# Side-chain swaps in a minibinder against a DUF2000 protein

The target was a DUF2000 domain-containing protein from Spirochaetota.

Target sequence: MKAAIIVDTALPLGLIANSAAVLGASLGALHPEIIGEDLADLSGRRHAGITGLPIPILGADKERLRKLVDSAEHDDDIDFIAFNDVAQRCKSYKEYSELLATVPSDTLRYLALLVVGKKQAVNRLTGSLPLAK

Starting binder: GKYDHKKLIALLRKYVLGFAKKFGFKDPKEYMEDVVEQAKDHLDEIDRNLVKYVKNIMMNTAVDFGELTPENDAAQEKEIEKMLRKVKRKLQ

Here is the predicted structure of the unmutated complex.
């Protein structure tokens, strides 16, 4: 199993980071088995479990992101979760649910995309993308 | 395409393995195989810009292998570009 997050590199750093964090939270819910145990370091300090699955953060522009969402939707070997501009500007999930219901799909701007699935399928979709800068 | 793909893949196997060993990757052969398999899926892009797209593959794969760190990311990227320019010259 492989995961990747693709972000819109035109966004400011804070929005890139927020988009990746939002999708990382969704990934942890979709695949809770990726979260490791709590650990102790040599001094006995406890560290809460984090993902054991690598999650490269890759860059694309908004047109490429839309194409990636469309491709992921049609690939049976990939699960995907997209983070869109409507979600980004809402203060609560209740507001998001109400506003999103009024928005046609072709008007959404995708800020980021999580893909997770079979390694070869994820690699075919994302392998040539650069790391986000 | 622009490049002889059999020759490209053979060169990538050699040079990517050498790169991984130089930077002390824990599993250099597995890293090389992963990069090569991804390159086979992106030959059209590589034909258009070998250095750009193979570098992208190698850098994102280094994240997957836990081998890209704040201390070495610039050094890795620079060495990858140097190595790939050499590969490109051997293909021309």
């Amino acid at each position: 199993m492989k995961a990747a997050i693709i972000v819109d590199t035109a966004l400011p750093l804070g929005l890139i980071a927020n988009s990746a964090a939002v999708l990382g939270a969704s990934l942890g819910a979709l695949h809770p088995e990726i979260i490791g145990e709590d650990l102790a370091d040599l001094s006995g300090r406890r560290h809460a479990g984090i993902t054991g699955l690598p999650i490269p953060i890759l860059g694309a522009d908004k047109e490429r992101l839309r194409k990636l969402v469309d491709s992921a939707e049609h690939d049976d070997d990939i699960d995907f979760i997209a983070f869109n501009d409507v979600a980004q500007r809402c203060k609560s999930y209740k507001e998001y649910s109400e506003l999103l219901a009024t928005v046609p799909s072709d008007t959404l701007r995708y800020l980021a995309l999580l893909v997770v699935g079979k390694k070869q399928a994820v690699n075919r979709l994302t392998g040539s993308l650069p790391l986000a800068k | 395409g622009k490049y002889d793909h059999k020759k490209l893949i053979a060169l990538l196997r050699k040079y990517v393995l050498g790169f991984a060993k130089k930077f002390g990757f824990k599993d250099p052969k597995e890293y090389m195989e992963d990069v090569v398999e991804q390159a086979k899926d992106h030959l059209d892009e590589i034909d258009r810009n070998l250095v750009k797209y193979v570098k992208n593959i190698m850098m994102n794969t280094a994240v997957d292998f836990g081998e890209l760190t704040p201390e070495n990311d610039a050094a890795q990227e620079k060495e990858i570009e140097k190595m790939l320019r050499k590969v490109k010259r051997k293909l021309q």

All structures and outcomes here were computed, and none was measured at the bench.

## 1. V63F

V63, on binder helix 3, rested against target loop residues P56 and L131. Relative to the start, V63F was predicted to benefit binding, and it became the running best. The ring kept those partners and reached target I55, although binder M59 lost touch with L131. The larger side chain probably covered this hydrophobic patch more fully.

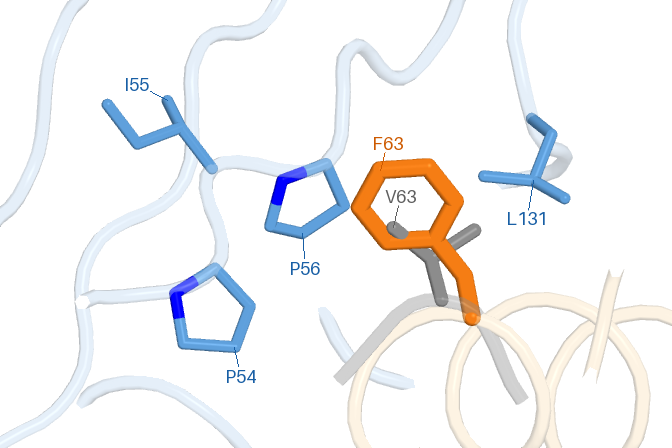
V63F, with the old side chain in gray, the new one in orange, and target P54, I55, P56 and L131 in blue. Throughout, dashed lines are the polar contacts of just the one model drawn; the text follows the consensus of the predictions, so the two can differ.

## 2. D41N+E45D+R48Q+R89K

On binder helix 2, D41 leaned on target R124, while E45 formed a salt bridge with target R64 and a hydrogen bond to S128. Binder R48 and R89 had no steady target partners. In this mutant, predicted binding diminished. N41 still met R124 and D45 still bonded to S128, but the salt bridge was gone, and a new contact between binder H42 and target G127 did not compensate. Aspartate may have been too short to reach R64, though that swap was not isolated.

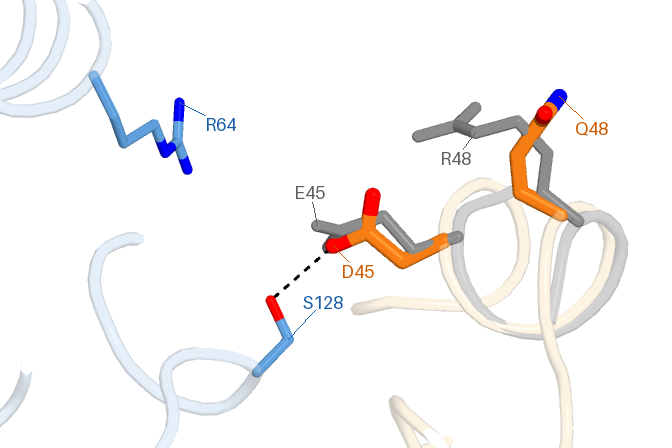
E45D and R48Q, with target R64 and S128.

## 3. F63I

Binder F63 lay across target I55, P56 and L131. Following F63I, the modelled complex showed impaired binding. The contacts reverted to those seen with valine: I55 was lost and binder M59 returned to L131. Hydrophobicity alone was apparently no substitute for the ring's reach.

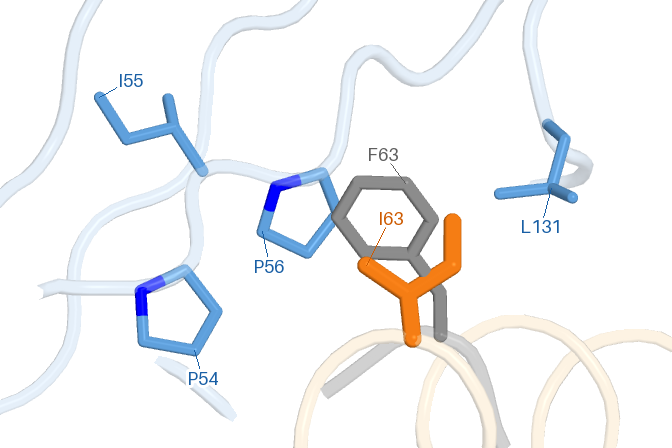
F63I beside target P54, I55, P56 and L131.

## 4. E45H+F63I

Here the same swap on the hydrophobic patch came with a change at binder E45, the partner of target R64 and S128. The pair was predicted to be strongly detrimental relative to the running best. The binder could not be placed reliably, so there were no contacts to read. Since F63I alone had cost less, E45H probably added to the damage, perhaps by removing the negative charge facing R64.

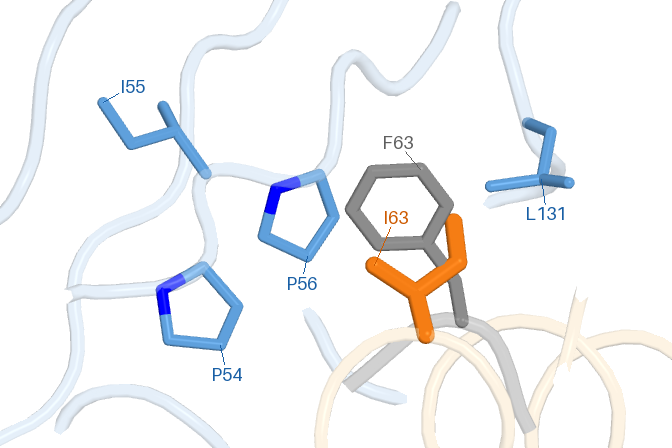
The F63I swap of this mutant, with target P54, I55, P56 and L131.

## 5. E45Q+Y53L+I57L+F63N

Binder E45 held target R64 and S128, and F63 covered the hydrophobic patch. On helix 3, Y53 grazed target S128 and I57 grazed G127 and S128. The mutant's computed binding fell sharply.

Q45 kept the hydrogen bond but not the salt bridge, and N63 met only target L131. L53 and L57 settled against S128 and G127 respectively, while binder D41 left target R124 and binder H42 lost its bond to the target N123 backbone. Losing both the charge and the ring plausibly outweighed the new leucine packing.

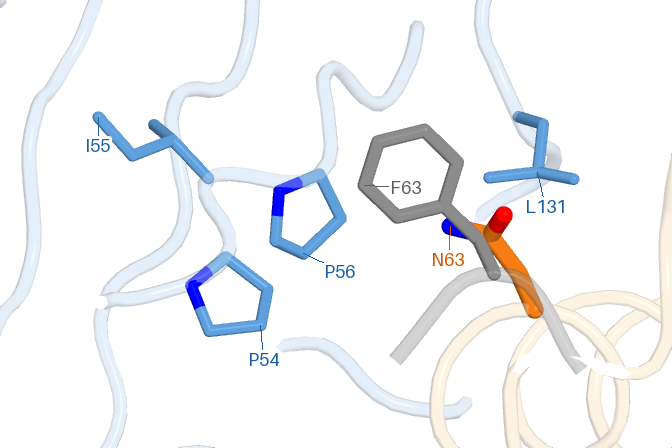
F63N, with target P54, I55, P56 and L131.

## 6. Y53E+I57V+D64E+L68G

Binder D64 formed a salt bridge with K2 on a target strand. The other three only brushed the target: Y53 at S128, I57 at G127 and S128, and loop residue L68 at L131. After these swaps, predicted binding was severely impaired. No dependable pose emerged, so contacts could not explain it. Trimming bulky side chains may have loosened the binder's own fold.

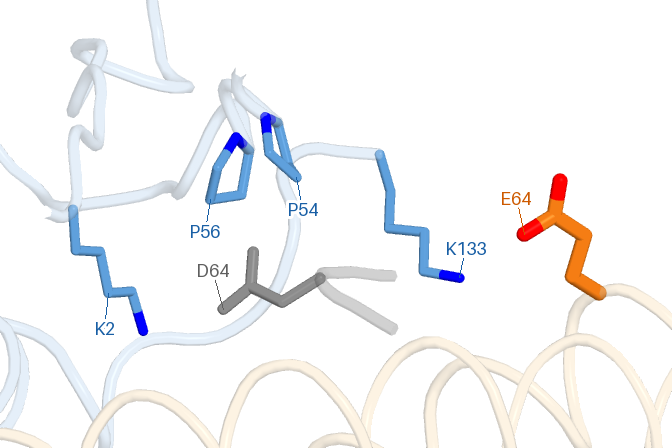
D64E, with the mutant laid onto the earlier design's pose, near target K2, P54, P56 and K133.

## 7. D34E+Q38I

These helix 2 residues faced a target helix, D34 pairing with its K119 and Q38 resting on its N123. The swaps were predicted to favor binding, and both joined F63 in the running best.

E34 kept the salt bridge, packed along K119 and hydrogen-bonded to N123, while I38 touched N123 and target G127. Binder H42 gained a hydrogen bond to target S128, and binder I57 packed against that serine. Binder N60 traded its bonds to the target backbone at G127 and L129 for one at T126. Glutamate's extra length and isoleucine's nonpolar surface could each have helped, and neither was tried alone.

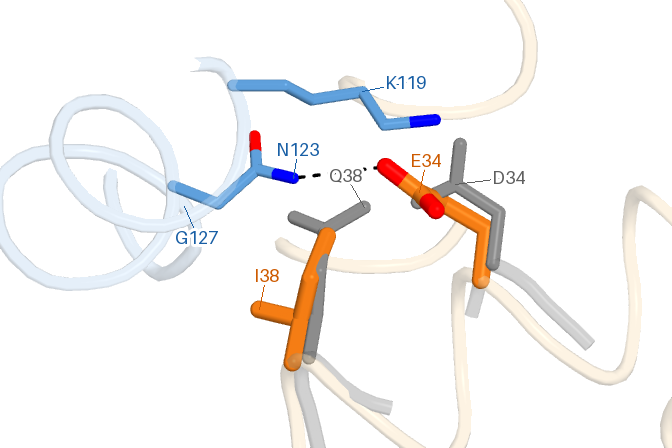
D34E+Q38I, with target K119, N123 and G127.

## 8. R13E

R13, on binder helix 1, made no lasting contact with the target. In the mutant, predicted binding was essentially preserved, and the swap was not carried forward. E13 found no partner either, although binder E37 picked up a hydrogen bond to target Q120. The position was probably too remote for a charge reversal to matter.

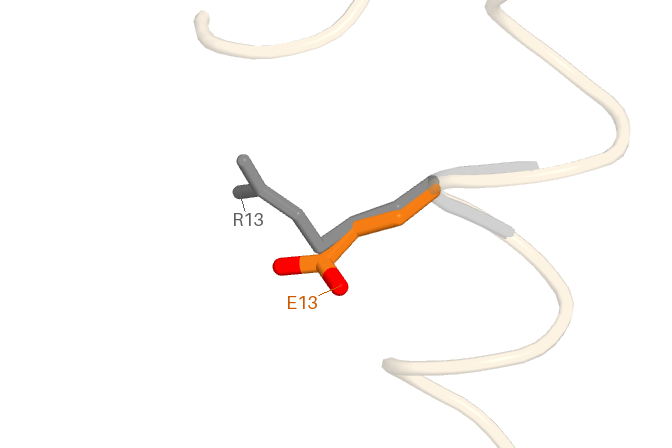
R13E, with no target residue close enough to be drawn.

## 9. H42K+N60A+D64S+E77D

Binder H42 bonded to the target backbone at N123 and R124 and also to S128, while binder N60 touched target L58 and bonded to the T126 backbone. D64 and E77 paired with target K2 and K133 respectively. Following the swaps, the complex showed weaker predicted binding.

K42 packed on R124, G127 and S128 but kept only the R124 hydrogen bond, and A60 merely rested on target L131. Both salt bridges went, as did packing by binder D41 and I57, though binder E37 found target K119. The lost polar contacts were a plausible cause, with no single swap to blame.

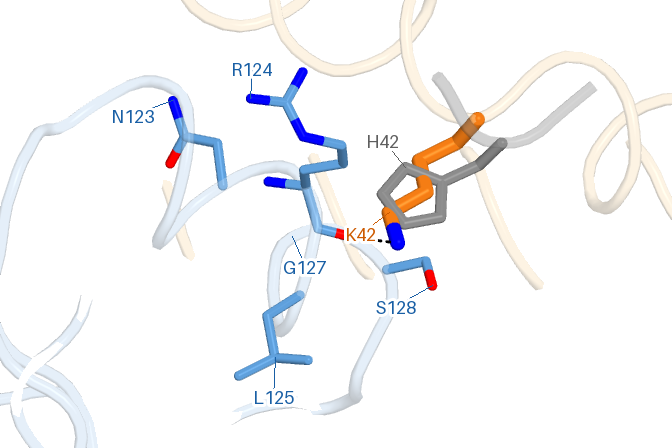
H42K, with target N123, R124, L125, G127 and S128.

## 10. K14E+N49D+D64S+R85K

Of these binder residues, only D64 had a steady target partner, K2. K14 sat on helix 1, N49 in a loop and R85 on helix 4. The set was predicted to be beneficial, and all four swaps entered the running best.

S64 only skimmed target K2, P54 and P56, and binder N60 regained its bond to the target L129 backbone. The K2 salt bridge was evidently dispensable in this setting, but the contacts did not clearly account for the gain.

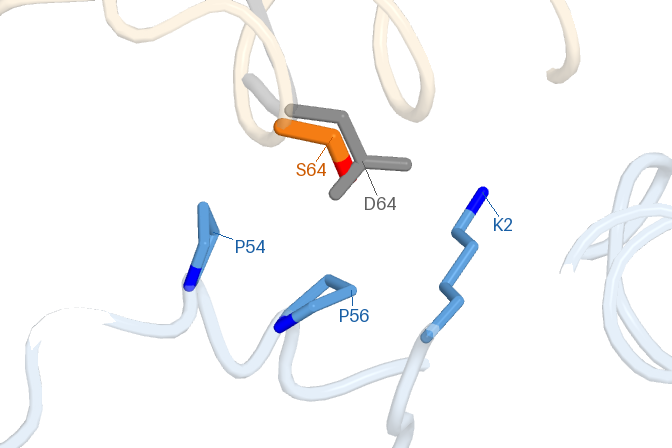
D64S, with target K2, P54 and P56.

## 11. E34R+D41E+N56W+S64F

Binder E34 engaged target K119 and N123, D41 leaned on target R124, and S64 lay near target K2, P54 and P56. Binder N56 ran along the target's S128–P130 stretch, bonding to the S128 backbone. This mutant's expected binding was greatly diminished, and no trustworthy pose was found. Arginine facing K119 could have been repulsive, and the new aromatics may have crowded the interface.

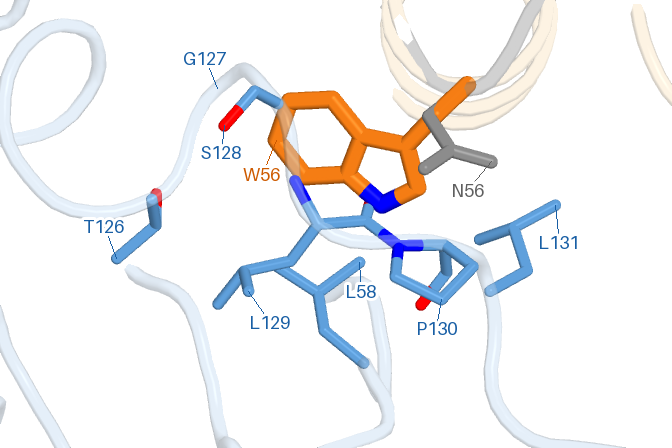
N56W, with the mutant laid onto the earlier design's pose, beside target L58 and T126 through L131.

## 12. I38L+Y53L+N60G+E77Y

In the running best, N60 touched target L58 and bonded to the target backbone at T126, G127 and L129. I38 sat on target N123 and G127, Y53 grazed target S128, and E77 paired with target K133. After the swaps, modelled binding was badly impaired, and the binder's placement was uncertain. N60G was a natural suspect, since glycine removes the side-chain bonds and tends to destabilize a helix, but the others may have contributed.

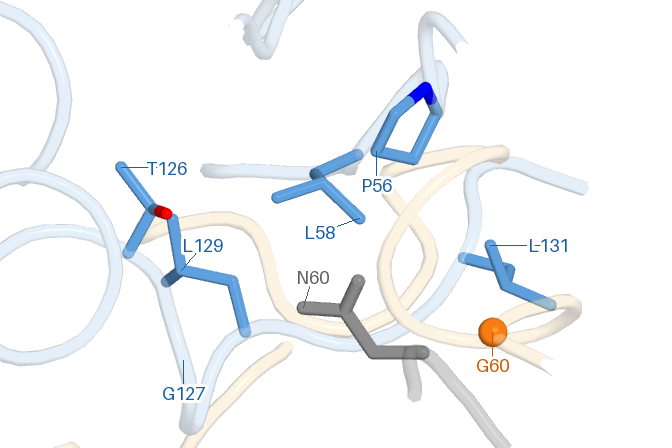
N60G, with the mutant laid onto the earlier design's pose, among target P56, L58, T126, G127, L129 and L131.

## 13. I38L+H42T+N56S+S64Y

Binder I38 contacted target N123 and G127, H42 held target R124 and S128, and N56 followed target S128–P130. S64 hardly reached the target. Against the running best, the combination was predicted to be highly detrimental.

L38 kept only N123, T42 scarcely met S128, and S56 retained only P130. Binder E34, D41 and I57 also lost packing. Y64 gained contacts with target K2, P56 and the A3 backbone, and binder N60 and F63 added packing too. These gains apparently could not replace the backbone hydrogen bonds of H42 and N56.

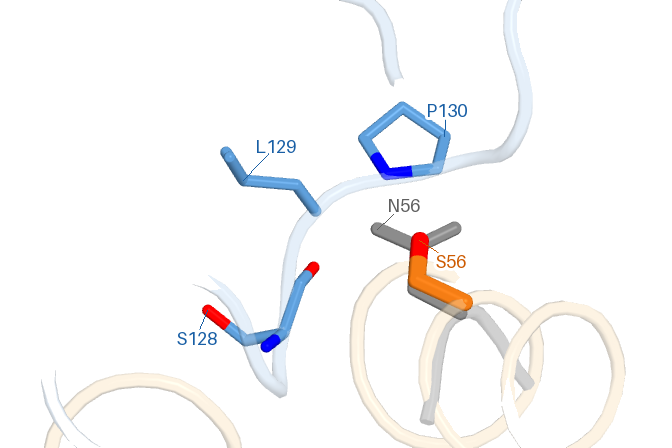
N56S, with target S128, L129 and P130.

## 14. H42Q+E45W+F63M+L68V

Binder H42 engaged target R124 and S128, and E45 engaged target R64 and S128. F63 covered the hydrophobic patch, where binder L68 brushed target L131. Computed binding dropped steeply in this mutant.

Q42 preserved the R124 backbone bond and hydrogen-bonded to S128, but W45 only lay against R64 and M63 missed target I55. Binder V68 and D41 lost their contacts. As in mutant 5, the likeliest cause was giving up the charge at 45 and the ring at 63 together.

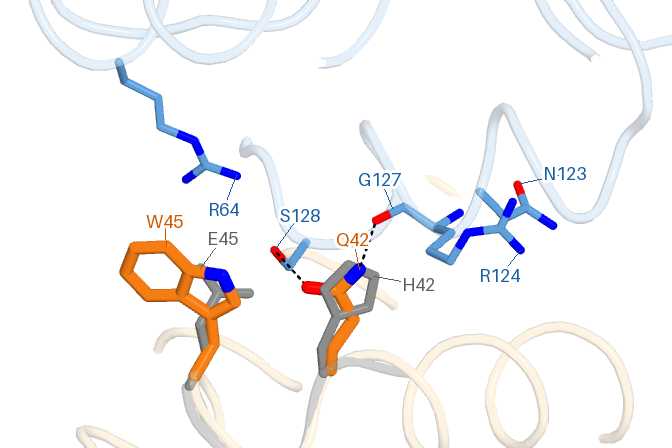
H42Q and E45W, with target R64, N123, R124, G127 and S128.

## 15. Y53K+N60D

Binder Y53 lightly touched target S128, while N60 sat on target L58 and bonded to the backbone of T126, G127 and L129. Following Y53K+N60D, the complex showed much poorer predicted binding.

K53 still grazed S128, whereas D60 lost the hydrogen bonds and made only glancing contacts. Aspartate has nearly asparagine's shape, but it cannot donate a hydrogen bond and is costly to bury beside backbone carbonyls. That probably mattered, although every mutant replacing Y53 also fared very badly.

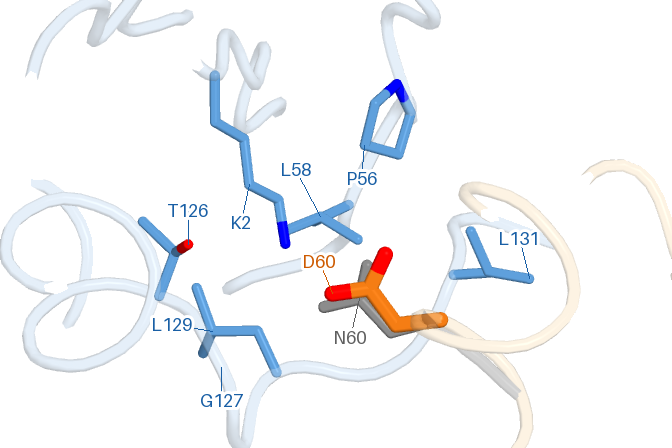
N60D, with target K2, P56, L58, T126, G127, L129 and L131.

## 16. D41L+N56H+F63M+E77D

Binder D41 rested on target R124, N56 on target S128–P130 and F63 on the hydrophobic patch, while E77 paired with target K133. These swaps were predicted to be detrimental, and the running best stood.

L41 spread over target Q120, N123 and R124, and H56 reproduced the asparagine's contacts. However, M63 again missed target I55 and the shorter D77 hardly reached K133, the most plausible sources of the loss.

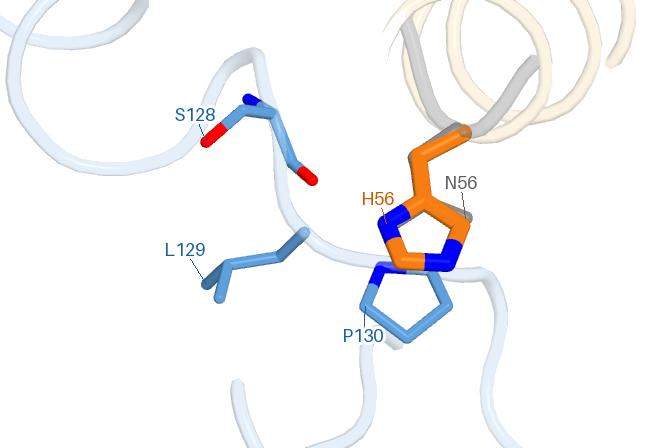
N56H, with target S128, L129 and P130.

## The best design and what the target favors

The overall best was mutant 10, carrying K14E+D34E+Q38I+N49D+V63F+D64S+R85K. Its predicted binding was far better than the start's, and its interface was modelled with confidence.

Final binder: GKYDHKKLIALLREYVLGFAKKFGFKDPKEYMEEVVEIAKDHLDEIDRDLVKYVKNIMMNTAFSFGELTPENDAAQEKEIEKMLKKVKRKLQ

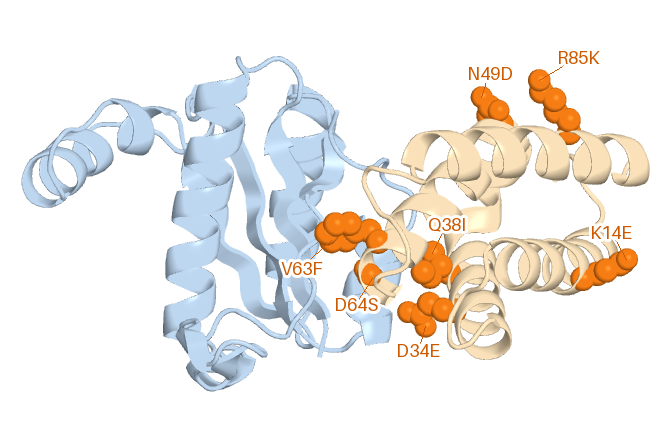
The final complex, with the target in pale blue, the binder in pale orange, and side chains that differ from the start as orange spheres.

The predictions favored phenylalanine at binder position 63, spanning target I55, P56 and L131. This was the clearest lesson, because single swaps put it ahead of both valine and isoleucine. Methionine and asparagine also failed to reach I55.

The remaining preferences were inferred from combined swaps. Along the target's R124–P130 stretch, the predictions favored side chains able to donate hydrogen bonds to the backbone, namely binder H42, N56 and N60, with I38, D41 and I57 packing alongside. Around them, they favored glutamates at binder positions 34, 45 and 77, facing target K119, R64 and K133 respectively. An acid at binder position 64 was unnecessary, and the charge at 13 made little difference.

The changes to avoid, on these predictions, were removing the ring at 63, shortening or neutralizing the acids at 45 and 77, and putting small residues at 42, 56 or 60 or an acid at 60. Binder Y53 was also safer left alone despite its slight contact. New packing elsewhere did not make up for such losses.